The target is a DUF6434 domain-containing protein from Xanthomonas.

Target sequence: MRDTHEDPSSASGHVRFDWHSDPITRATPVDEHYRNTQNVRRFLVTMCGDGFAFDRAFMAWIRNGVAKTMGDVADEWRRRHTSNVPT

Starting antibody Fv, with VH and VL each numbered sequentially: VH: EVQLVESGGGLVQPGGSLRLSCAASGFTVNDYEMHWVRQAPGKGLEWVASIDAKEGLTSYADSVKGRFTISADTSKNTAYLQMNSLRAEDTAVYYCARSALSVTSGTGDAYYLAYWGQGTLVTVSS VL: DIQMTQSPSSLSASVGDRVTITCRASQSDDDNLAWYQQKPGKAPKLLIYSASTLQSGVPSRFSGSRSGTDFTLTISSLQPEDFATYYCQQLDVWDWTYTFGQGTKVEIK

All structures and binding effects described here are predicted by computation, not measured in a laboratory.

Q: Is the VL Asp31Ala + Val93Ile + Asp95Tyr candidate predicted to out-bind the starting design?

A: Yes, and it becomes the current lead. VL Ile93 keeps valine's contact with target Asn36 and also reaches Phe54, plausibly burying more nonpolar surface. VL Ala31 has no steady contact, and VL Tyr95 only grazes target Arg63, as the aspartate did. The pose also shifts, and the VL Trp94 backbone gains a hydrogen bond to that arginine, so no single swap earns the credit.

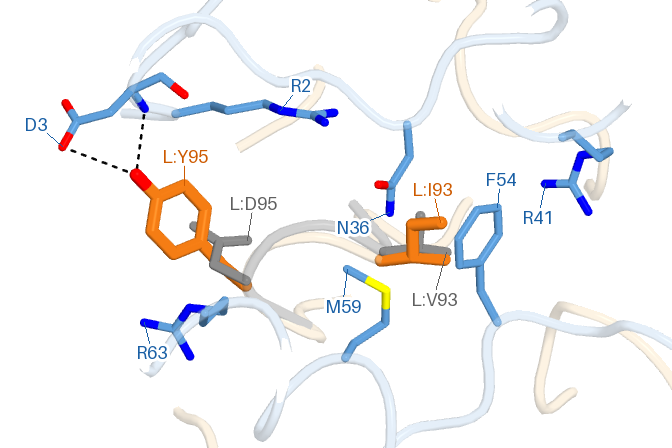
VL Val93Ile + Asp95Tyr with target Asn36, Phe54 and Arg63, showing old side chains in gray, new ones in orange and target residues in blue. Here and below, any dashes link polar atoms that lie close in one sampled model; the description keeps to bonds found in a majority of the models.

Q: How should VH Ser50Arg + Asp52Asn + Ser59Asn rank against the current lead?

A: Far below it in predicted binding. Both serines hydrogen-bond to target Arg56 in the lead, with VH Asp52 nearby. The candidate has no reliable pose, but adding a positive charge and removing a negative one beside an arginine is probably unfavorable.

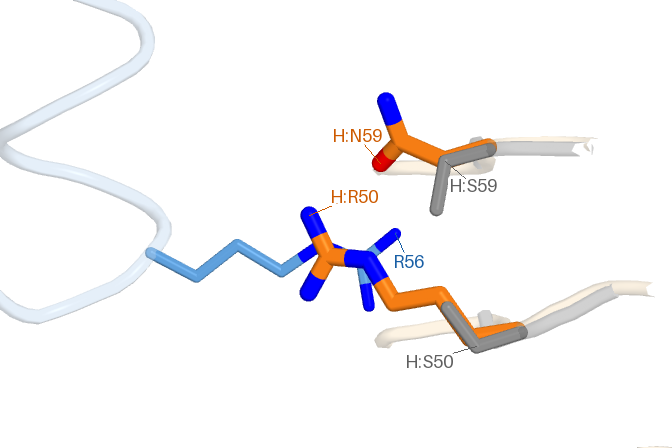
VH Ser50Arg + Ser59Asn overlaid on the lead's pose, with target Arg56.

Q: Does VH Ser50Asp + Leu57Glu + VL Asp92Glu retain, exceed or fall short of the current lead's predicted binding?

A: It falls short. VH Asp50 turns a hydrogen bond with target Arg56 into a salt bridge, but VH Glu57 loses leucine's packing against target Ala57 and Ala60. Those small nonpolar residues likely suit leucine better. VL position 92 has no steady contact either way.

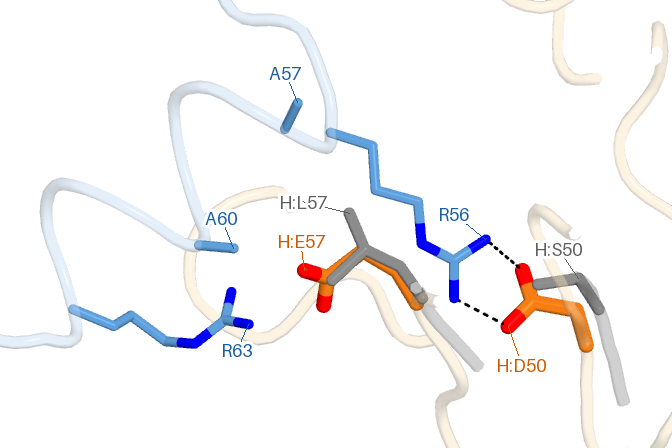
VH Leu57Glu + Ser50Asp with target Arg56, Ala57 and Ala60.

Q: Can VH Glu33Ser + Asp52Ser + Gly106Leu out-bind the current lead?

A: No, it is predicted to fall far short. Two acids near target Arg56 disappear, including its salt-bridge partner VH Glu33. That may explain the drop, though replacing glycine could also disturb CDR-H3, and no dependable pose settles the matter.

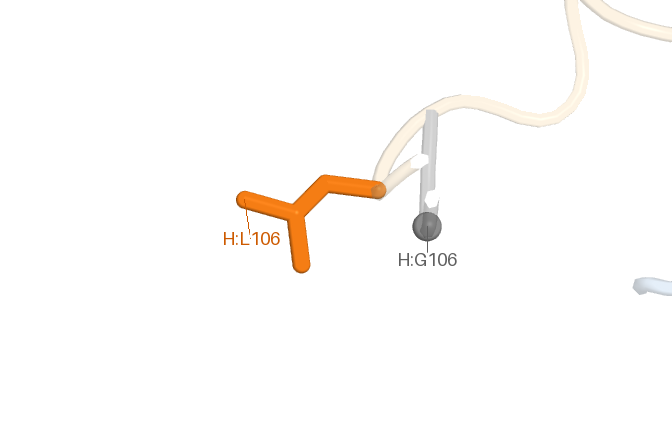
VH Gly106Leu overlaid on the lead's pose, with no target residue close enough to draw.

Q: Where does VH Thr107Ser + VL Ile93Asn rank against the current lead?

A: Above it in predicted binding, and both swaps carry forward. VL Asn93 gives up isoleucine's contact with target Phe54 but hydrogen-bonds to target Asn36 through both backbone and side chain. This polar pairing seems the likelier cause, since VH Ser107 gains only a glancing contact with target Ala53.

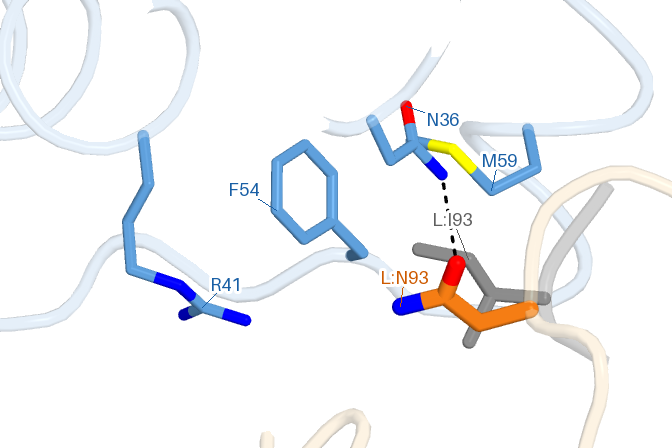
VL Ile93Asn with target Asn36 and Phe54.

Q: Does VH Ser59Thr + VL Asp92Pro + Asn93Asp match, exceed or trail the current lead?

A: Its predicted binding trails by a wide margin. The swaps alter hydrogen-bond partners of target Arg56 and Asn36, and proline may reshape CDR-L3. The candidate cannot be placed with confidence, so these remain possibilities.

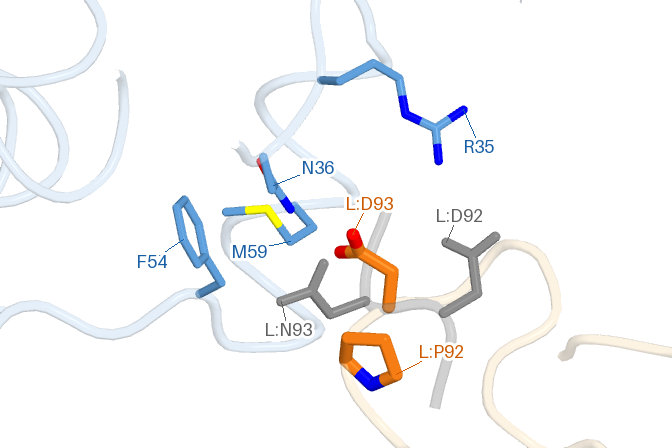
VL Asn93Asp + Asp92Pro overlaid on the lead's pose, with target Arg35 and Asn36.

Q: Can VH Ala100Gly + Asp109Glu + VL Trp96Phe out-bind the current lead?

A: Yes, it is predicted to, and it takes over as lead. Where VH Asp109 has no steady contact, glutamate, one carbon longer, forms a salt bridge with target Arg41, rests against Ala53 and Phe54, and hydrogen-bonds to the Phe54 backbone. That reach probably helps, although the swaps are not separated.

VL Phe96 keeps tryptophan's contacts with target Asp55, Arg56 and Met59 but loses Phe54. VH Tyr111 gains a hydrogen bond to the target Arg56 backbone, while VH position 100 still has no steady partner.

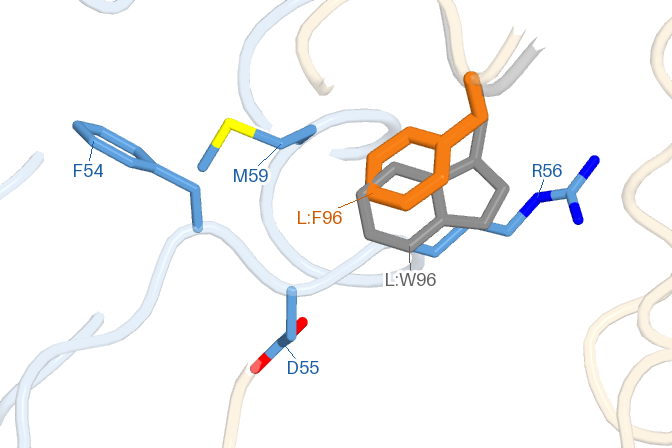
VL Trp96Phe with target Phe54, Asp55, Arg56 and Met59.

Q: How should VL Asp30Trp + Trp94Ile + Tyr95Gln rank against the current lead?

A: Far below it in modelled binding. VL Trp94 covers target Tyr34, Met59, Ile62 and Arg63, whereas the smaller isoleucine meets Arg35 and Asn36 instead. VL Trp30 adds contacts but forfeits the salt bridge to target Arg41, and VL Gln95 trades packing against target Arg63 for a hydrogen bond. The new contacts apparently cannot repay the losses.

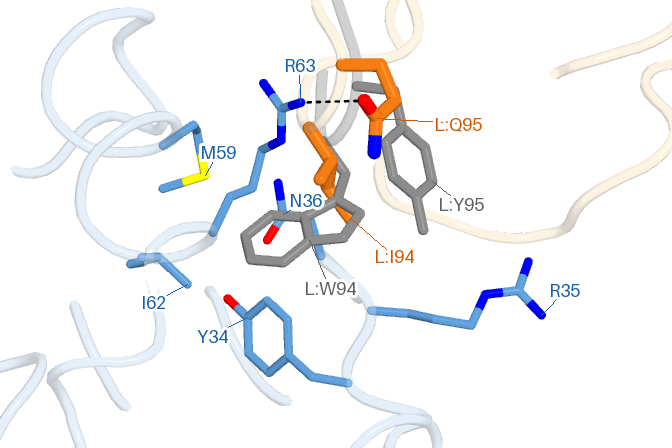
VL Trp94Ile + Tyr95Gln with target Tyr34, Met59, Ile62 and Arg63.

Q: Does VH Asp52Gln + Glu55Met + Tyr111Glu retain, exceed or fall short of the current lead's computed binding?

A: It falls short. VH Glu111 loses tyrosine's packing against target Asp55 and its bond to the Arg56 backbone, perhaps partly because the two acids repel. VH Gln52 gains contact with target Arg56, but VH Met55 only skims target Ala57, and VL Asn93 loses a hydrogen bond to target Asn36.

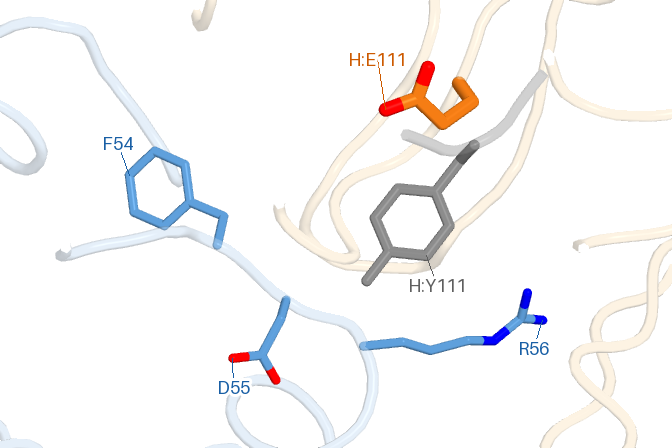
VH Tyr111Glu with target Phe54, Asp55 and Arg56.

Q: Can VH Ser59Asp + VL Ser28Gly + Phe96Ser out-bind the current lead?

A: No, much weaker binding is predicted. No trustworthy pose emerges, but shrinking VL Phe96 would plausibly leave a gap against target Asp55, Arg56 and Met59. The hydrogen bond from VH Ser59 to that arginine is also at risk.

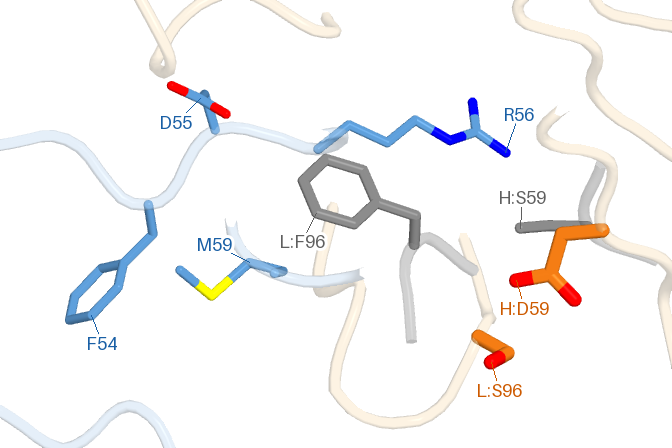
VL Phe96Ser + VH Ser59Asp overlaid on the lead's pose, with target Asp55, Arg56 and Met59.

Q: Where does VH Glu109Asp + VL Asn93Phe rank against the current lead?

A: Far below it in predicted binding. The shorter VH Asp109 loses hold of target Arg41, Ala53 and Phe54, suggesting that charge without reach is insufficient. VL Phe93 still lies against target Asn36, but both hydrogen bonds are gone.

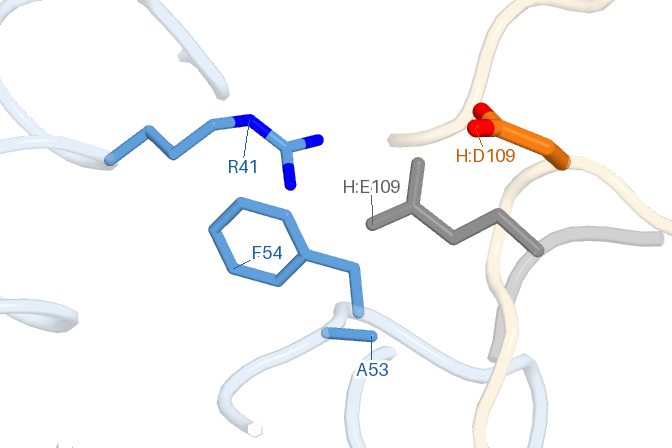
VH Glu109Asp with target Arg41, Ala53 and Phe54.

Q: Does VH Glu109Asp + VL Asn93Thr + Phe96Trp match, exceed or trail the current lead?

A: It trails in computed binding. VH Asp109 only brushes target Arg41. VL Thr93 keeps one hydrogen bond to target Asn36, and VL Trp96 regains target Phe54, though neighboring VL Trp94 and Tyr95 each lose some packing. Either VL swap could explain why the drop is smaller than the previous candidate's.

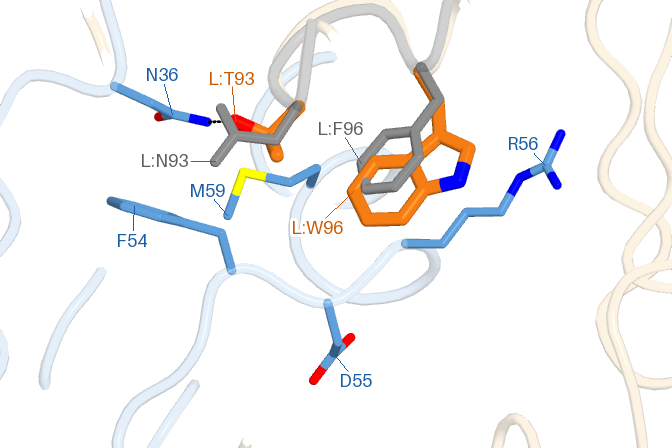
VL Phe96Trp + Asn93Thr with target Asn36, Phe54 and Met59.

Q: Can VL Asp30Lys + Tyr95Met out-bind the current lead?

A: No, it is expected to fall far short. Its pose is uncertain, but lysine would put a positive charge where VL Asp30 pairs with target Arg41. Methionine also removes the ring that rests against target Arg63.

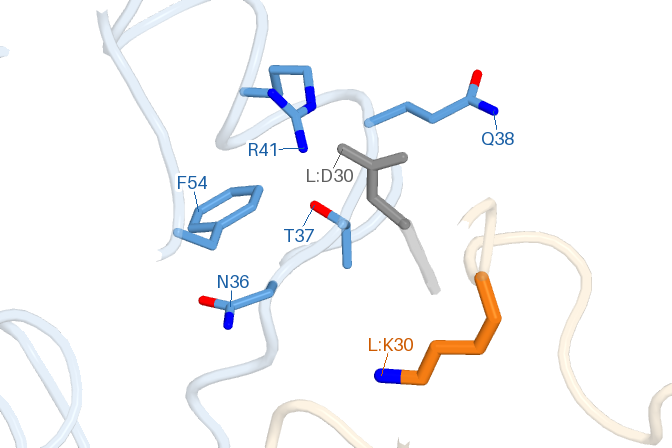
VL Asp30Lys overlaid on the lead's pose, with target Arg41 and Phe54.

Q: How should VH Leu57Phe + VL Asp30Leu rank against the current lead?

A: Far below it in modelled binding. VL Leu30 cannot form a salt bridge with target Arg41, and VH Phe57 may crowd target Arg56 and Ala60. Without a reliable pose, both explanations are inferences.

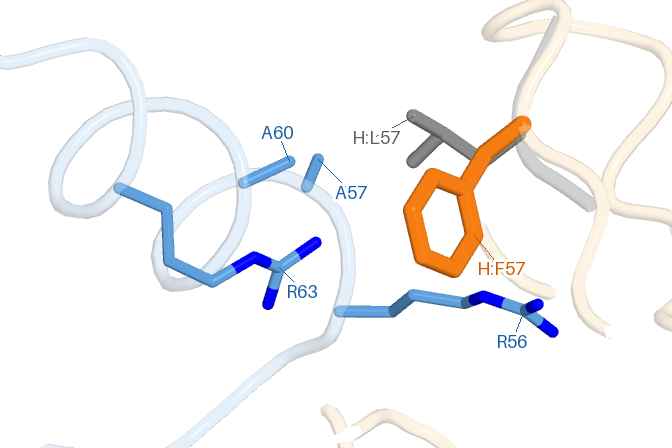
VH Leu57Phe overlaid on the lead's pose, with target Arg56, Ala57 and Ala60.

Q: Does VH Glu109Tyr + VL Phe96Asp retain, exceed or fall short of the current lead's predicted binding?

A: It falls far short. Target Arg41 loses an acidic partner, and a negative charge replaces the ring beside target Asp55 and Met59. Either could hurt, though the candidate's placement is unresolved.

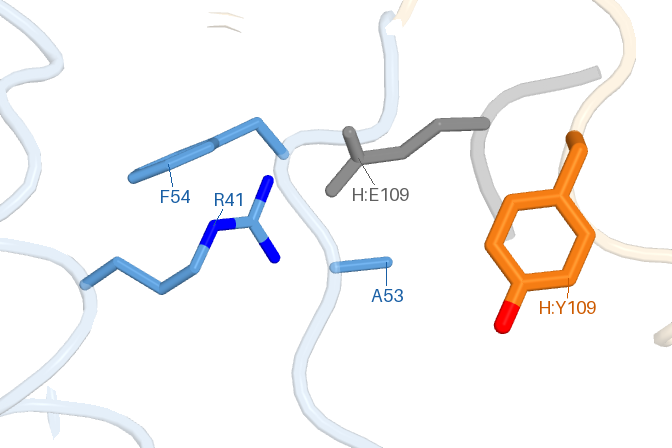
VH Glu109Tyr overlaid on the lead's pose, with target Arg41, Ala53 and Phe54.

Q: Can VH Leu57Glu + Glu109Met + VL Asn93Ile out-bind the current lead?

A: No, its computed binding is much weaker. There is no firm pose, but the chemistry looks mismatched: a charge arrives beside target Ala60, while the polar partners of target Arg41 and Asn36 turn nonpolar.

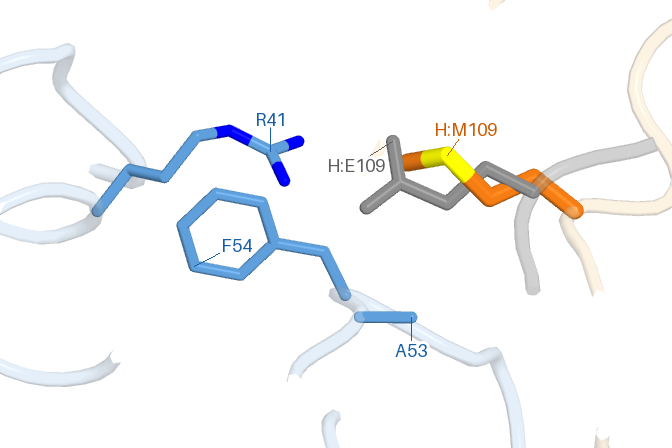
VH Glu109Met overlaid on the lead's pose, with target Arg41, Ala53 and Phe54.

Q: Where does VH Tyr111Asn + VL Asp29Val + Asp30Pro rank against the current lead?

A: Far below it in predicted binding. The swaps remove the ring against target Asp55 and an acid paired with target Arg41, and proline may distort CDR-L1. No dependable pose shows which matters most.

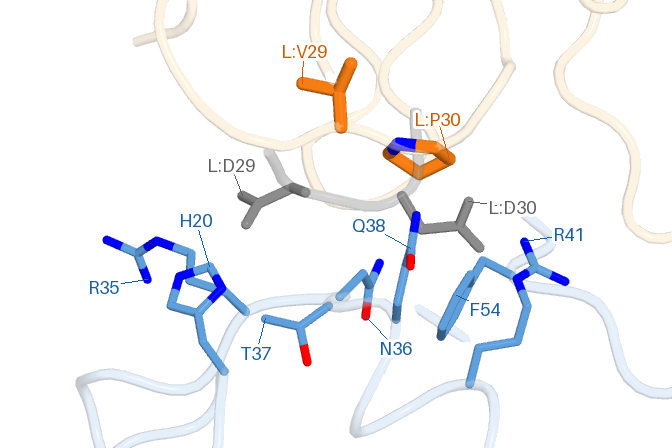
VL Asp30Pro + Asp29Val overlaid on the lead's pose, with target Asn36, Arg41 and Phe54.

The best design overall carries VH Ala100Gly + Thr107Ser + Asp109Glu and VL Asp31Ala + Val93Asn + Asp95Tyr + Trp96Phe. It is predicted to bind far better than the starting design, with moderate confidence in the modelled interface.

Final sequence: VH: EVQLVESGGGLVQPGGSLRLSCAASGFTVNDYEMHWVRQAPGKGLEWVASIDAKEGLTSYADSVKGRFTISADTSKNTAYLQMNSLRAEDTAVYYCARSGLSVTSGSGEAYYLAYWGQGTLVTVSS VL: DIQMTQSPSSLSASVGDRVTITCRASQSDDANLAWYQQKPGKAPKLLIYSASTLQSGVPSRFSGSRSGTDFTLTISSLQPEDFATYYCQQLDNWYFTYTFGQGTKVEIK

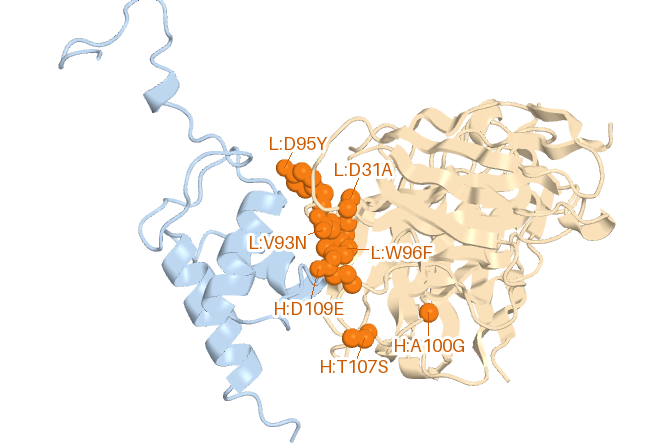
The whole final complex, with the target pale blue, the binder pale orange and side chains that differ from the start as orange spheres.

The predictions favor a binder that surrounds two target arginines with acidic and polar groups. Target Arg56 takes a salt bridge from VH Glu33 and hydrogen bonds from the small VH Ser50 and Ser59. Target Arg41 pairs with VL Asp30 and VH Glu109, where glutamate's length appears to matter. Target Asn36 is best served by a hydrogen-bonding partner, VL Asn93.

Around these, the predictions favor leucine at VH 57 against target Ala60, and aromatic rings at VL Trp94, Tyr95 and Phe96 and VH Tyr111 along the target surface from Asp55 to Arg63. Because the swaps come in groups, individual preferences are inferred. The pattern argues against placing positive charge near target Arg41 or Arg56, removing their acidic partners, replacing the rings with small or charged side chains, and putting proline in the contacting VL loops.